The surface we are looking at belongs to the very short patch repair endonuclease of Gammaproteobacteria, a DNA repair enzyme. Our binder covers parts of two helices and their adjoining loops, where methionine, leucine and alanine form a nonpolar patch among charged side chains.

Here is the target: MAAIKSKNTKPEVAVRSGLHAMGYRYYLHRRSLPGSPDLVFPRRRAVIFVNGCFWHRHNCHLFRWPKTRKKFWFEKIEGNACNDKRNFASLRKDGWRILVIWECALRGKTRFPEEQVILRTADWLEGKCQFEVIQGR

And here is the starting design, a minibinder of 75 residues: MKKYYMSKRKFRRLRRLIRRAKRGSLPNKRAKRIIRRLEKLAKRFRKKGAKNPKMIRKLYRLLRQLWRLVIKKNQ

Every structure and every effect on binding here is computed, reflecting a model's judgment of the interface rather than a measurement.

## Mutant 1: R64L

We begin in the binder's third helix, replacing R64, which lies against target M22, A122 and E126, with leucine. The mutant ranks far better and becomes the current lead. Leucine keeps M22 and A122 and trades E126 for D123. A compact hydrocarbon probably suits this largely nonpolar spot better than a charge does.

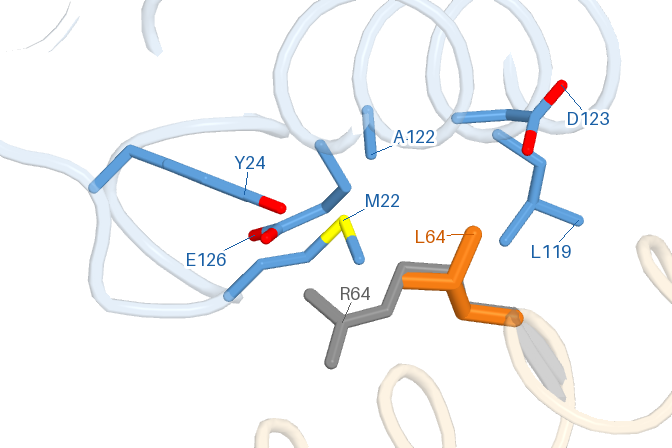
R64L near target M22, A122, D123 and E126, with the old side chain gray, the new one orange and target residues blue. In every panel, a dashed line is a polar contact in that particular model; the text counts only contacts that most of the models share.

## Mutant 2: L17F, W67Y

Now L17, in the binder's first helix beside target Q116, becomes phenylalanine, and W67, covering target Q116, L119, R120 and D123, becomes tyrosine. The pair is predicted to strengthen binding, so both join the current lead. F17 adds target L119, while Y67 gives up only Q116. Wider coverage of L119 may help, but we cannot divide the credit.

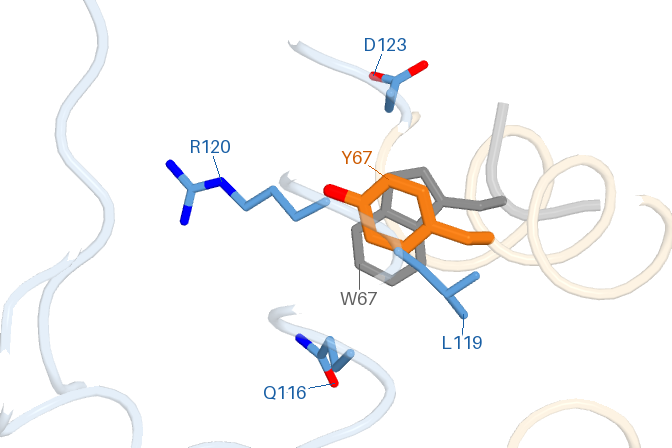
W67Y beside target Q116, L119, R120 and D123.

## Mutant 3: L64Y

Next, tyrosine replaces L64, now nestled among target M22, L119, A122 and D123. This ranks worse, and leucine stays. Tyrosine keeps those neighbors and even hydrogen-bonds to D123, while binder Y4 loses target H20 and R25. Perhaps the larger ring disturbs how the binder sits.

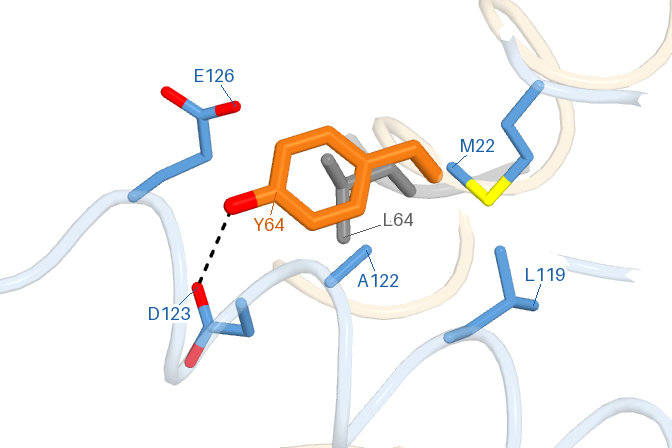
L64Y among target M22, L119, A122 and D123.

## Mutant 4: I56M, R57A, R68W

These substitutions all fall in the third helix. I56 grazes target A21; R57 rests on target M22 and G23, near the like-charged R25; and R68 forms a salt bridge with target D123. The mutant comes out far behind in the prediction and is dropped. It cannot be placed reliably on the target, so the missing charge at 68 is only a suspect.

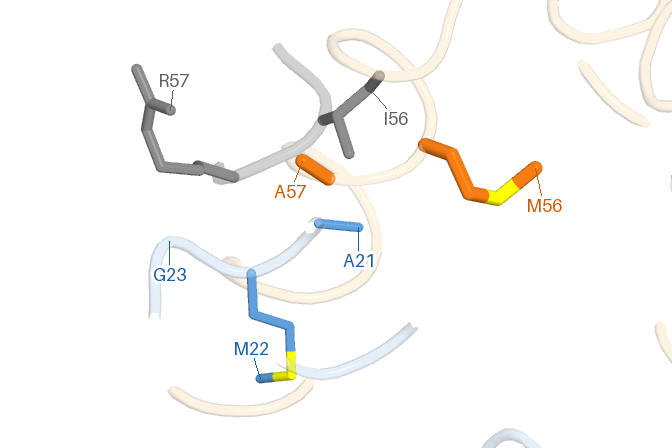
R57A and I56M near target A21, M22 and G23.

## Mutant 5: L64R, R68H, K72S

Here arginine replaces L64 on the nonpolar patch, and histidine and serine replace R68 and K72, both salt-bridged to target D123. Predicted binding is far weaker, and the current lead stands. No dependable arrangement emerges. Reversing the first substitution plausibly hurts, as may stripping D123 of its partners.

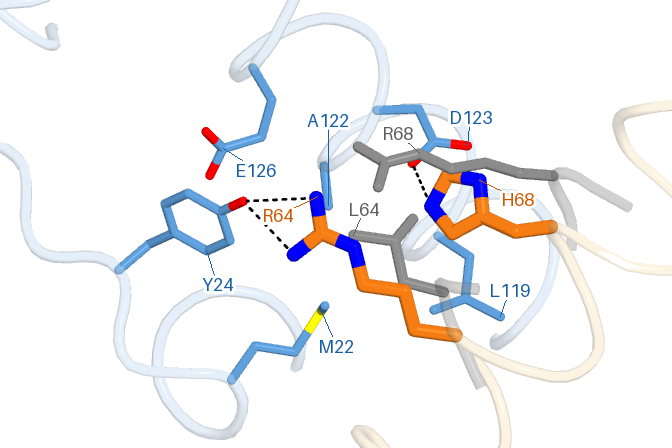
L64R and R68H near target M22, L119, D123 and E126.

## Mutant 6: F17V, R68K

What if F17, against target Q116 and L119, shrinks to valine, while R68, paired with target D123, becomes lysine? The result ranks far worse, and neither is kept. Valine has no lasting hold on the target, and lysine touches D123 without a salt bridge. Both may lack the necessary reach.

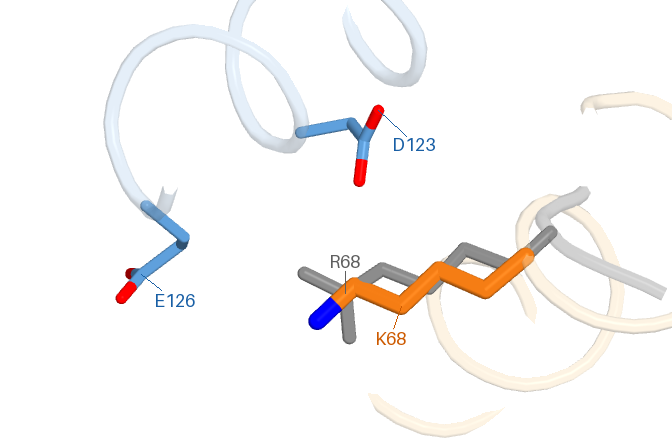
R68K beside target D123 and E126.

## Mutant 7: L63I, Y67W

L63, touching target L119, becomes isoleucine, and Y67, across target L119, R120 and D123, returns to tryptophan. This is predicted to destabilize the complex greatly, so both are discarded. I63 still meets L119, but W67 does not. The fit around that leucine may be sensitive to shape, though either substitution could be responsible.

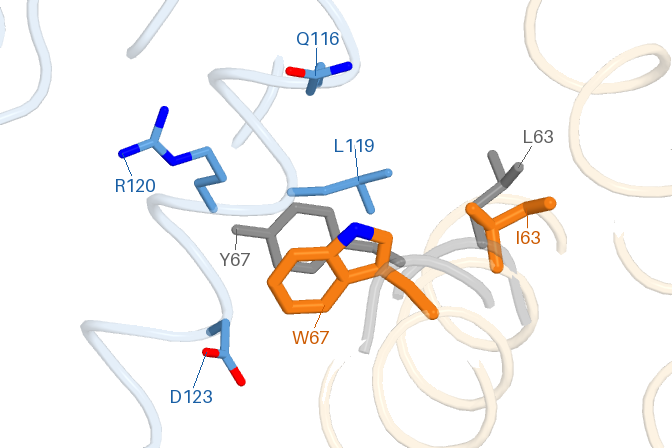
Y67W and L63I near target Q116, L119, R120 and D123.

## Mutant 8: I71A

Late in the third helix, I71 leans on target Q116, and this mutant trims it to alanine. It is predicted to bind more weakly, so isoleucine remains. Alanine makes no persistent contact, which suggests that even this peripheral packing contributes.

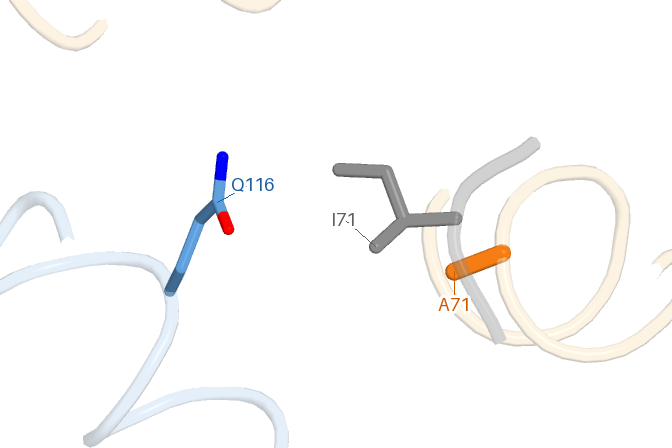
I71A beside target Q116.

## Mutant 9: R57Y, L64Y

Tyrosines now replace both R57, on target M22 and G23 near R25, and L64, on the nonpolar patch. The mutant ranks worse and is set aside. Y57 preserves the packing without the like-charge encounter, and Y64 again hydrogen-bonds to target D123. Any relief at 57 apparently fails to offset the cost we saw for L64Y alone.

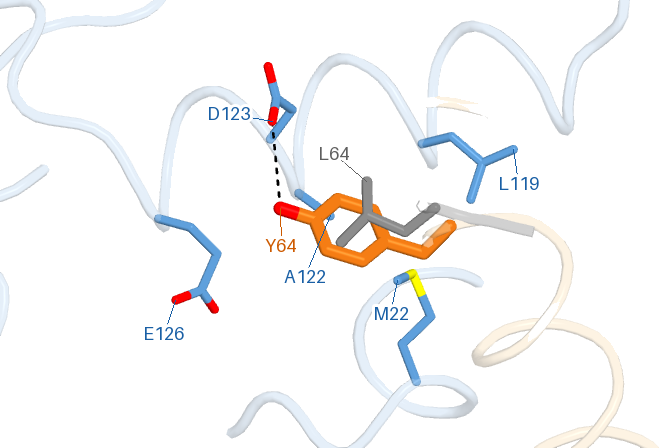
L64Y with target M22, L119, A122 and D123.

## Mutant 10: L64K, K72Y

Lysine takes the place of L64, against target M22 and L119, and tyrosine that of K72, a charged partner of target D123. The prediction puts this far behind the current lead, which stays. With no trustworthy placement, we can only infer that burying a charge and removing a salt bridge make a poor combination.

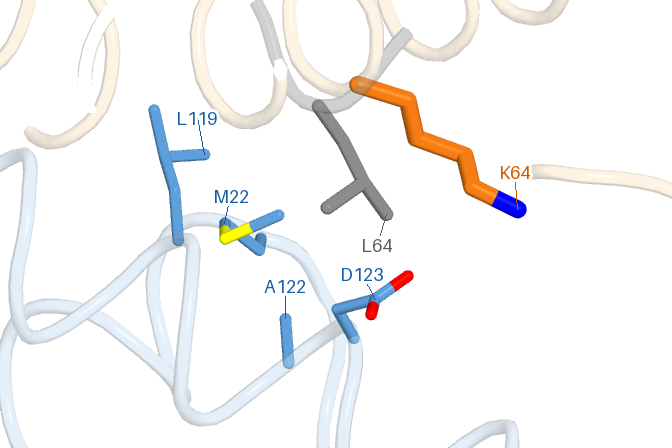
L64K among target M22, L119, A122 and D123.

## Mutant 11: L69E

L69 sits in the third helix without any regular target contact, and here it becomes glutamate. The ranking is essentially unchanged, and the substitution is not carried forward. Glutamate also stays clear of the target, which probably explains the tolerance.

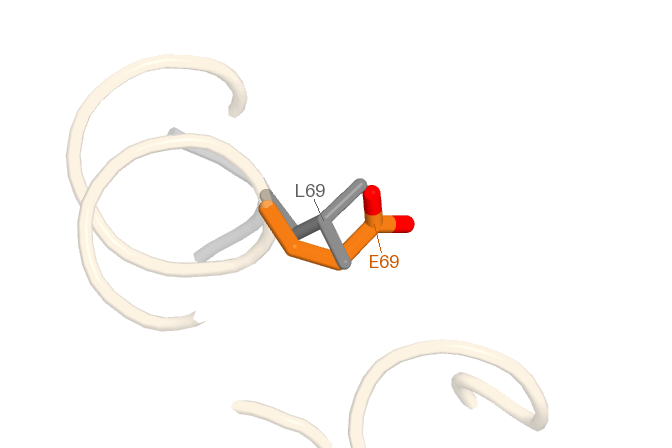
L69E, with no target residue close enough to draw.

## Mutant 12: F17I

Back in the first helix, isoleucine replaces F17, the neighbor of target Q116 and L119. The two designs come out about level in the prediction, and phenylalanine stays. I17 lies against target E115 and Q116, so the ring seems dispensable if another sizable hydrophobic side chain maintains contact.

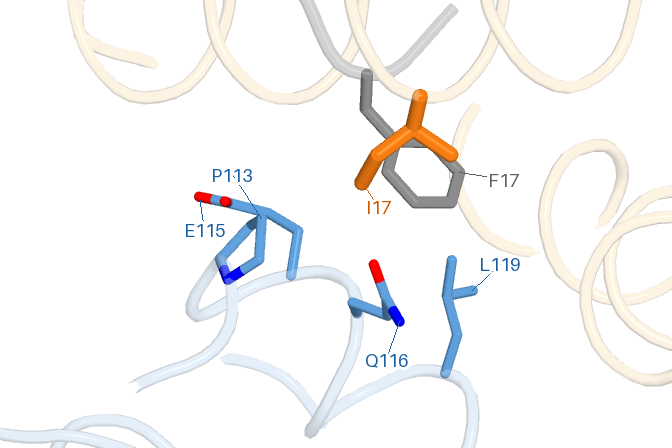
F17I near target P113, E115, Q116 and L119.

## Mutant 13: F17L, R44K, L64E

This mutant alters F17, on target Q116 and L119; R44, away from the interface in the second helix; and L64, on the nonpolar patch. It ranks far worse and goes no further. Its position on the target is uncertain, but glutamate at 64 is my main suspect, since it would put a negative charge beside both nonpolar residues and target D123.

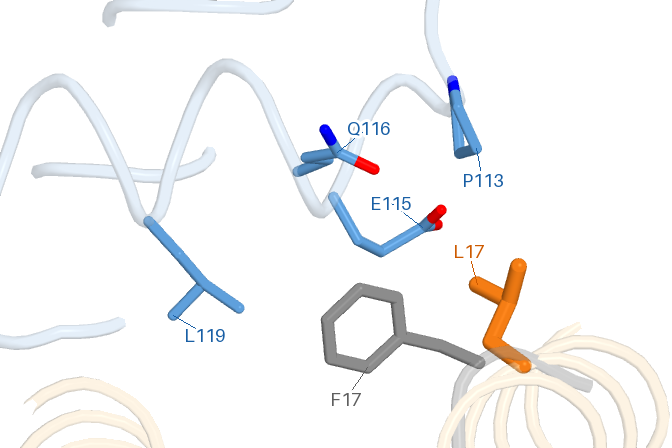
F17L, laid onto the earlier design's pose, near target P113, E115, Q116 and L119.

## Mutant 14: F17N, R57N

Asparagine replaces both F17, against target Q116 and L119, and R57, against target M22 and G23. Together they are predicted to weaken binding sharply, leaving the current lead in place. N17 only brushes target E115, while N57 hydrogen-bonds to the backbone of target M22. That bond seems poor compensation for the lost packing.

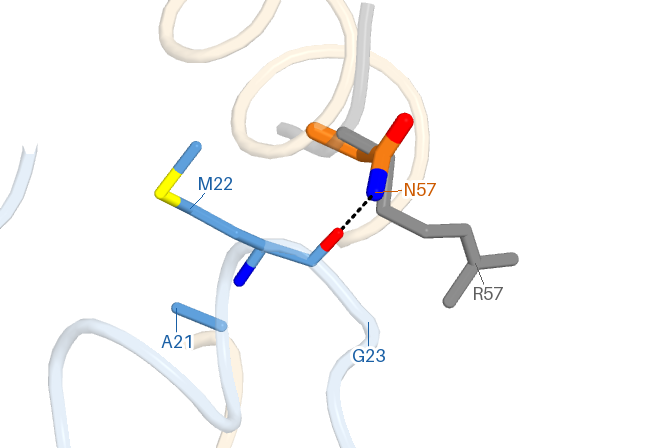
R57N beside target A21, M22 and G23.

## Mutant 15: A21I, L41I, Q75E

Now consider the binder's own A21 in the first helix, L41 in the second and Q75 at the tail, none consistently touching the target. With isoleucine at the first two and glutamate at the third, the mutant comes out ahead in the prediction and becomes the current lead. The isoleucines stay off the interface, E75 skims target Q116 and R120, and binder F17 gains target P113. Attraction to R120 or altered packing within the binder could contribute.

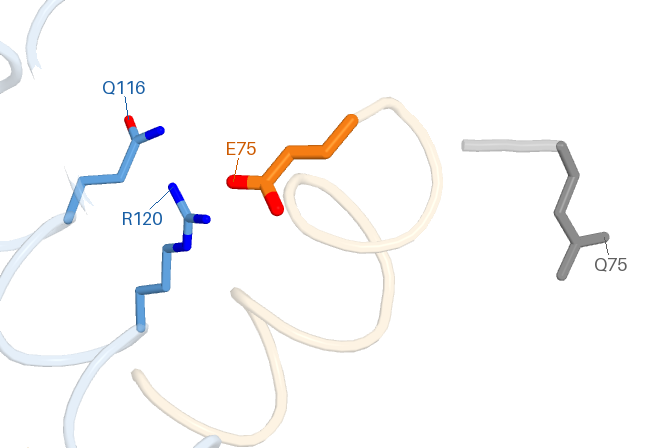
Q75E near target Q116 and R120, with the old binder laid onto the new pose.

## Mutant 16: F11V, R23K, K73P

Binder F11 and R23 in the first helix and K73 in the third also lack stable target contacts. Changing them to valine, lysine and proline is predicted to stabilize the complex, and all three enter the current lead. None engages the target, but binder E75 now forms a salt bridge with target R120. Proline may orient the tail, although the contacts cannot tell us which substitution matters.

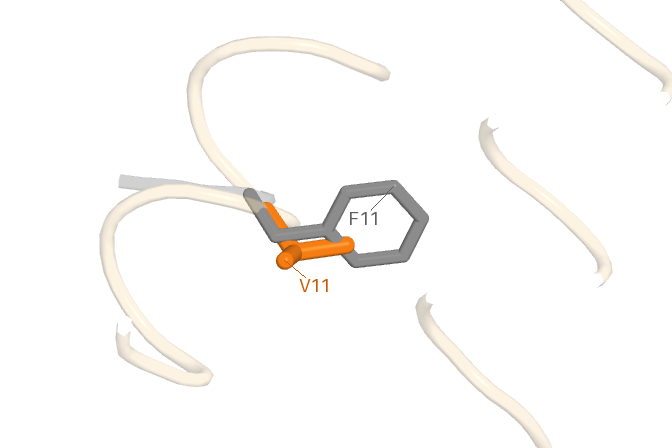
F11V, with no target residue near enough to show.

## Mutant 17: Y60F, K72L

Y60, resting on target A21 and M22, loses its hydroxyl, and K72, salt-bridged to target D123, becomes leucine. This ranks far worse and is not adopted. F60 keeps the same neighbors, but L72 hardly reaches D123, and binder R13 loses its bridge to target E115. Lost charge pairing is a likely cause, though the hydroxyl may matter too.

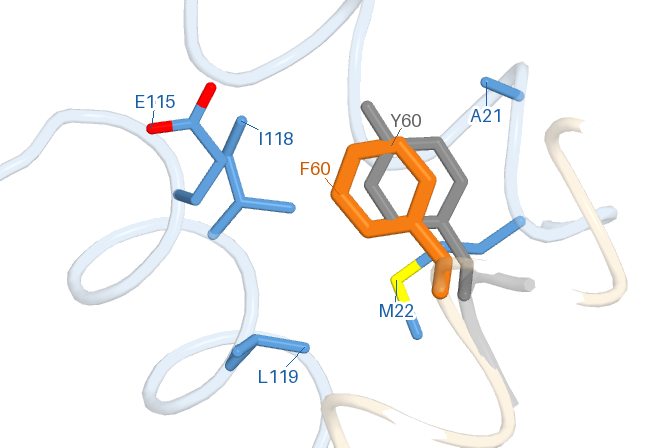
Y60F near target A21, M22, E115 and L119.

## What this target wants

The best design is mutant 16, which ranks far better than the start and has a confidently predicted interface. It carries F11V, L17F, A21I, R23K, L41I, R64L, W67Y, K73P and Q75E.

Its sequence is: MKKYYMSKRKVRRLRRFIRRIKKGSLPNKRAKRIIRRLEKIAKRFRKKGAKNPKMIRKLYRLLLQLYRLVIKPNE

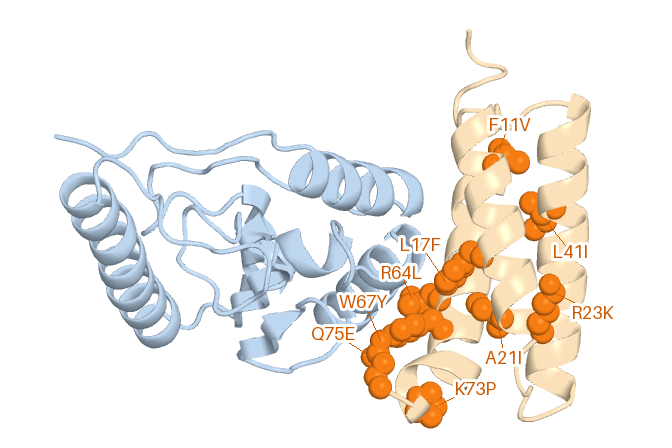
The final complex, with the target pale blue, the binder pale orange and side chains that differ from the start as orange spheres.

The predictions favor a hydrophobic center around target L119, supplied by binder F17, L63, L64 and Y67. To either side, binder Y60 covers target A21 and M22, and binder I71 meets target Q116. The clearest evidence is for leucine at 64, which outranks both arginine and tyrosine. Position 17 accepts phenylalanine or isoleucine, and 71 prefers isoleucine to alanine.

Around that center, the favored design pairs opposite charges: binder R68 and K72 with target D123, binder K10 with target E114, binder R13 with target E114 and E115, and binder E75 with target R120. No mutant tests these pairs individually, but every one that alters 68 or 72 ranks far worse.

So the predictions advise against a charge or a bulky ring at 64, small or polar side chains at 17, trimming 71, and disturbing the partners of target D123. On this surface, they favor close nonpolar packing and intact salt bridges over an extra hydrogen bond.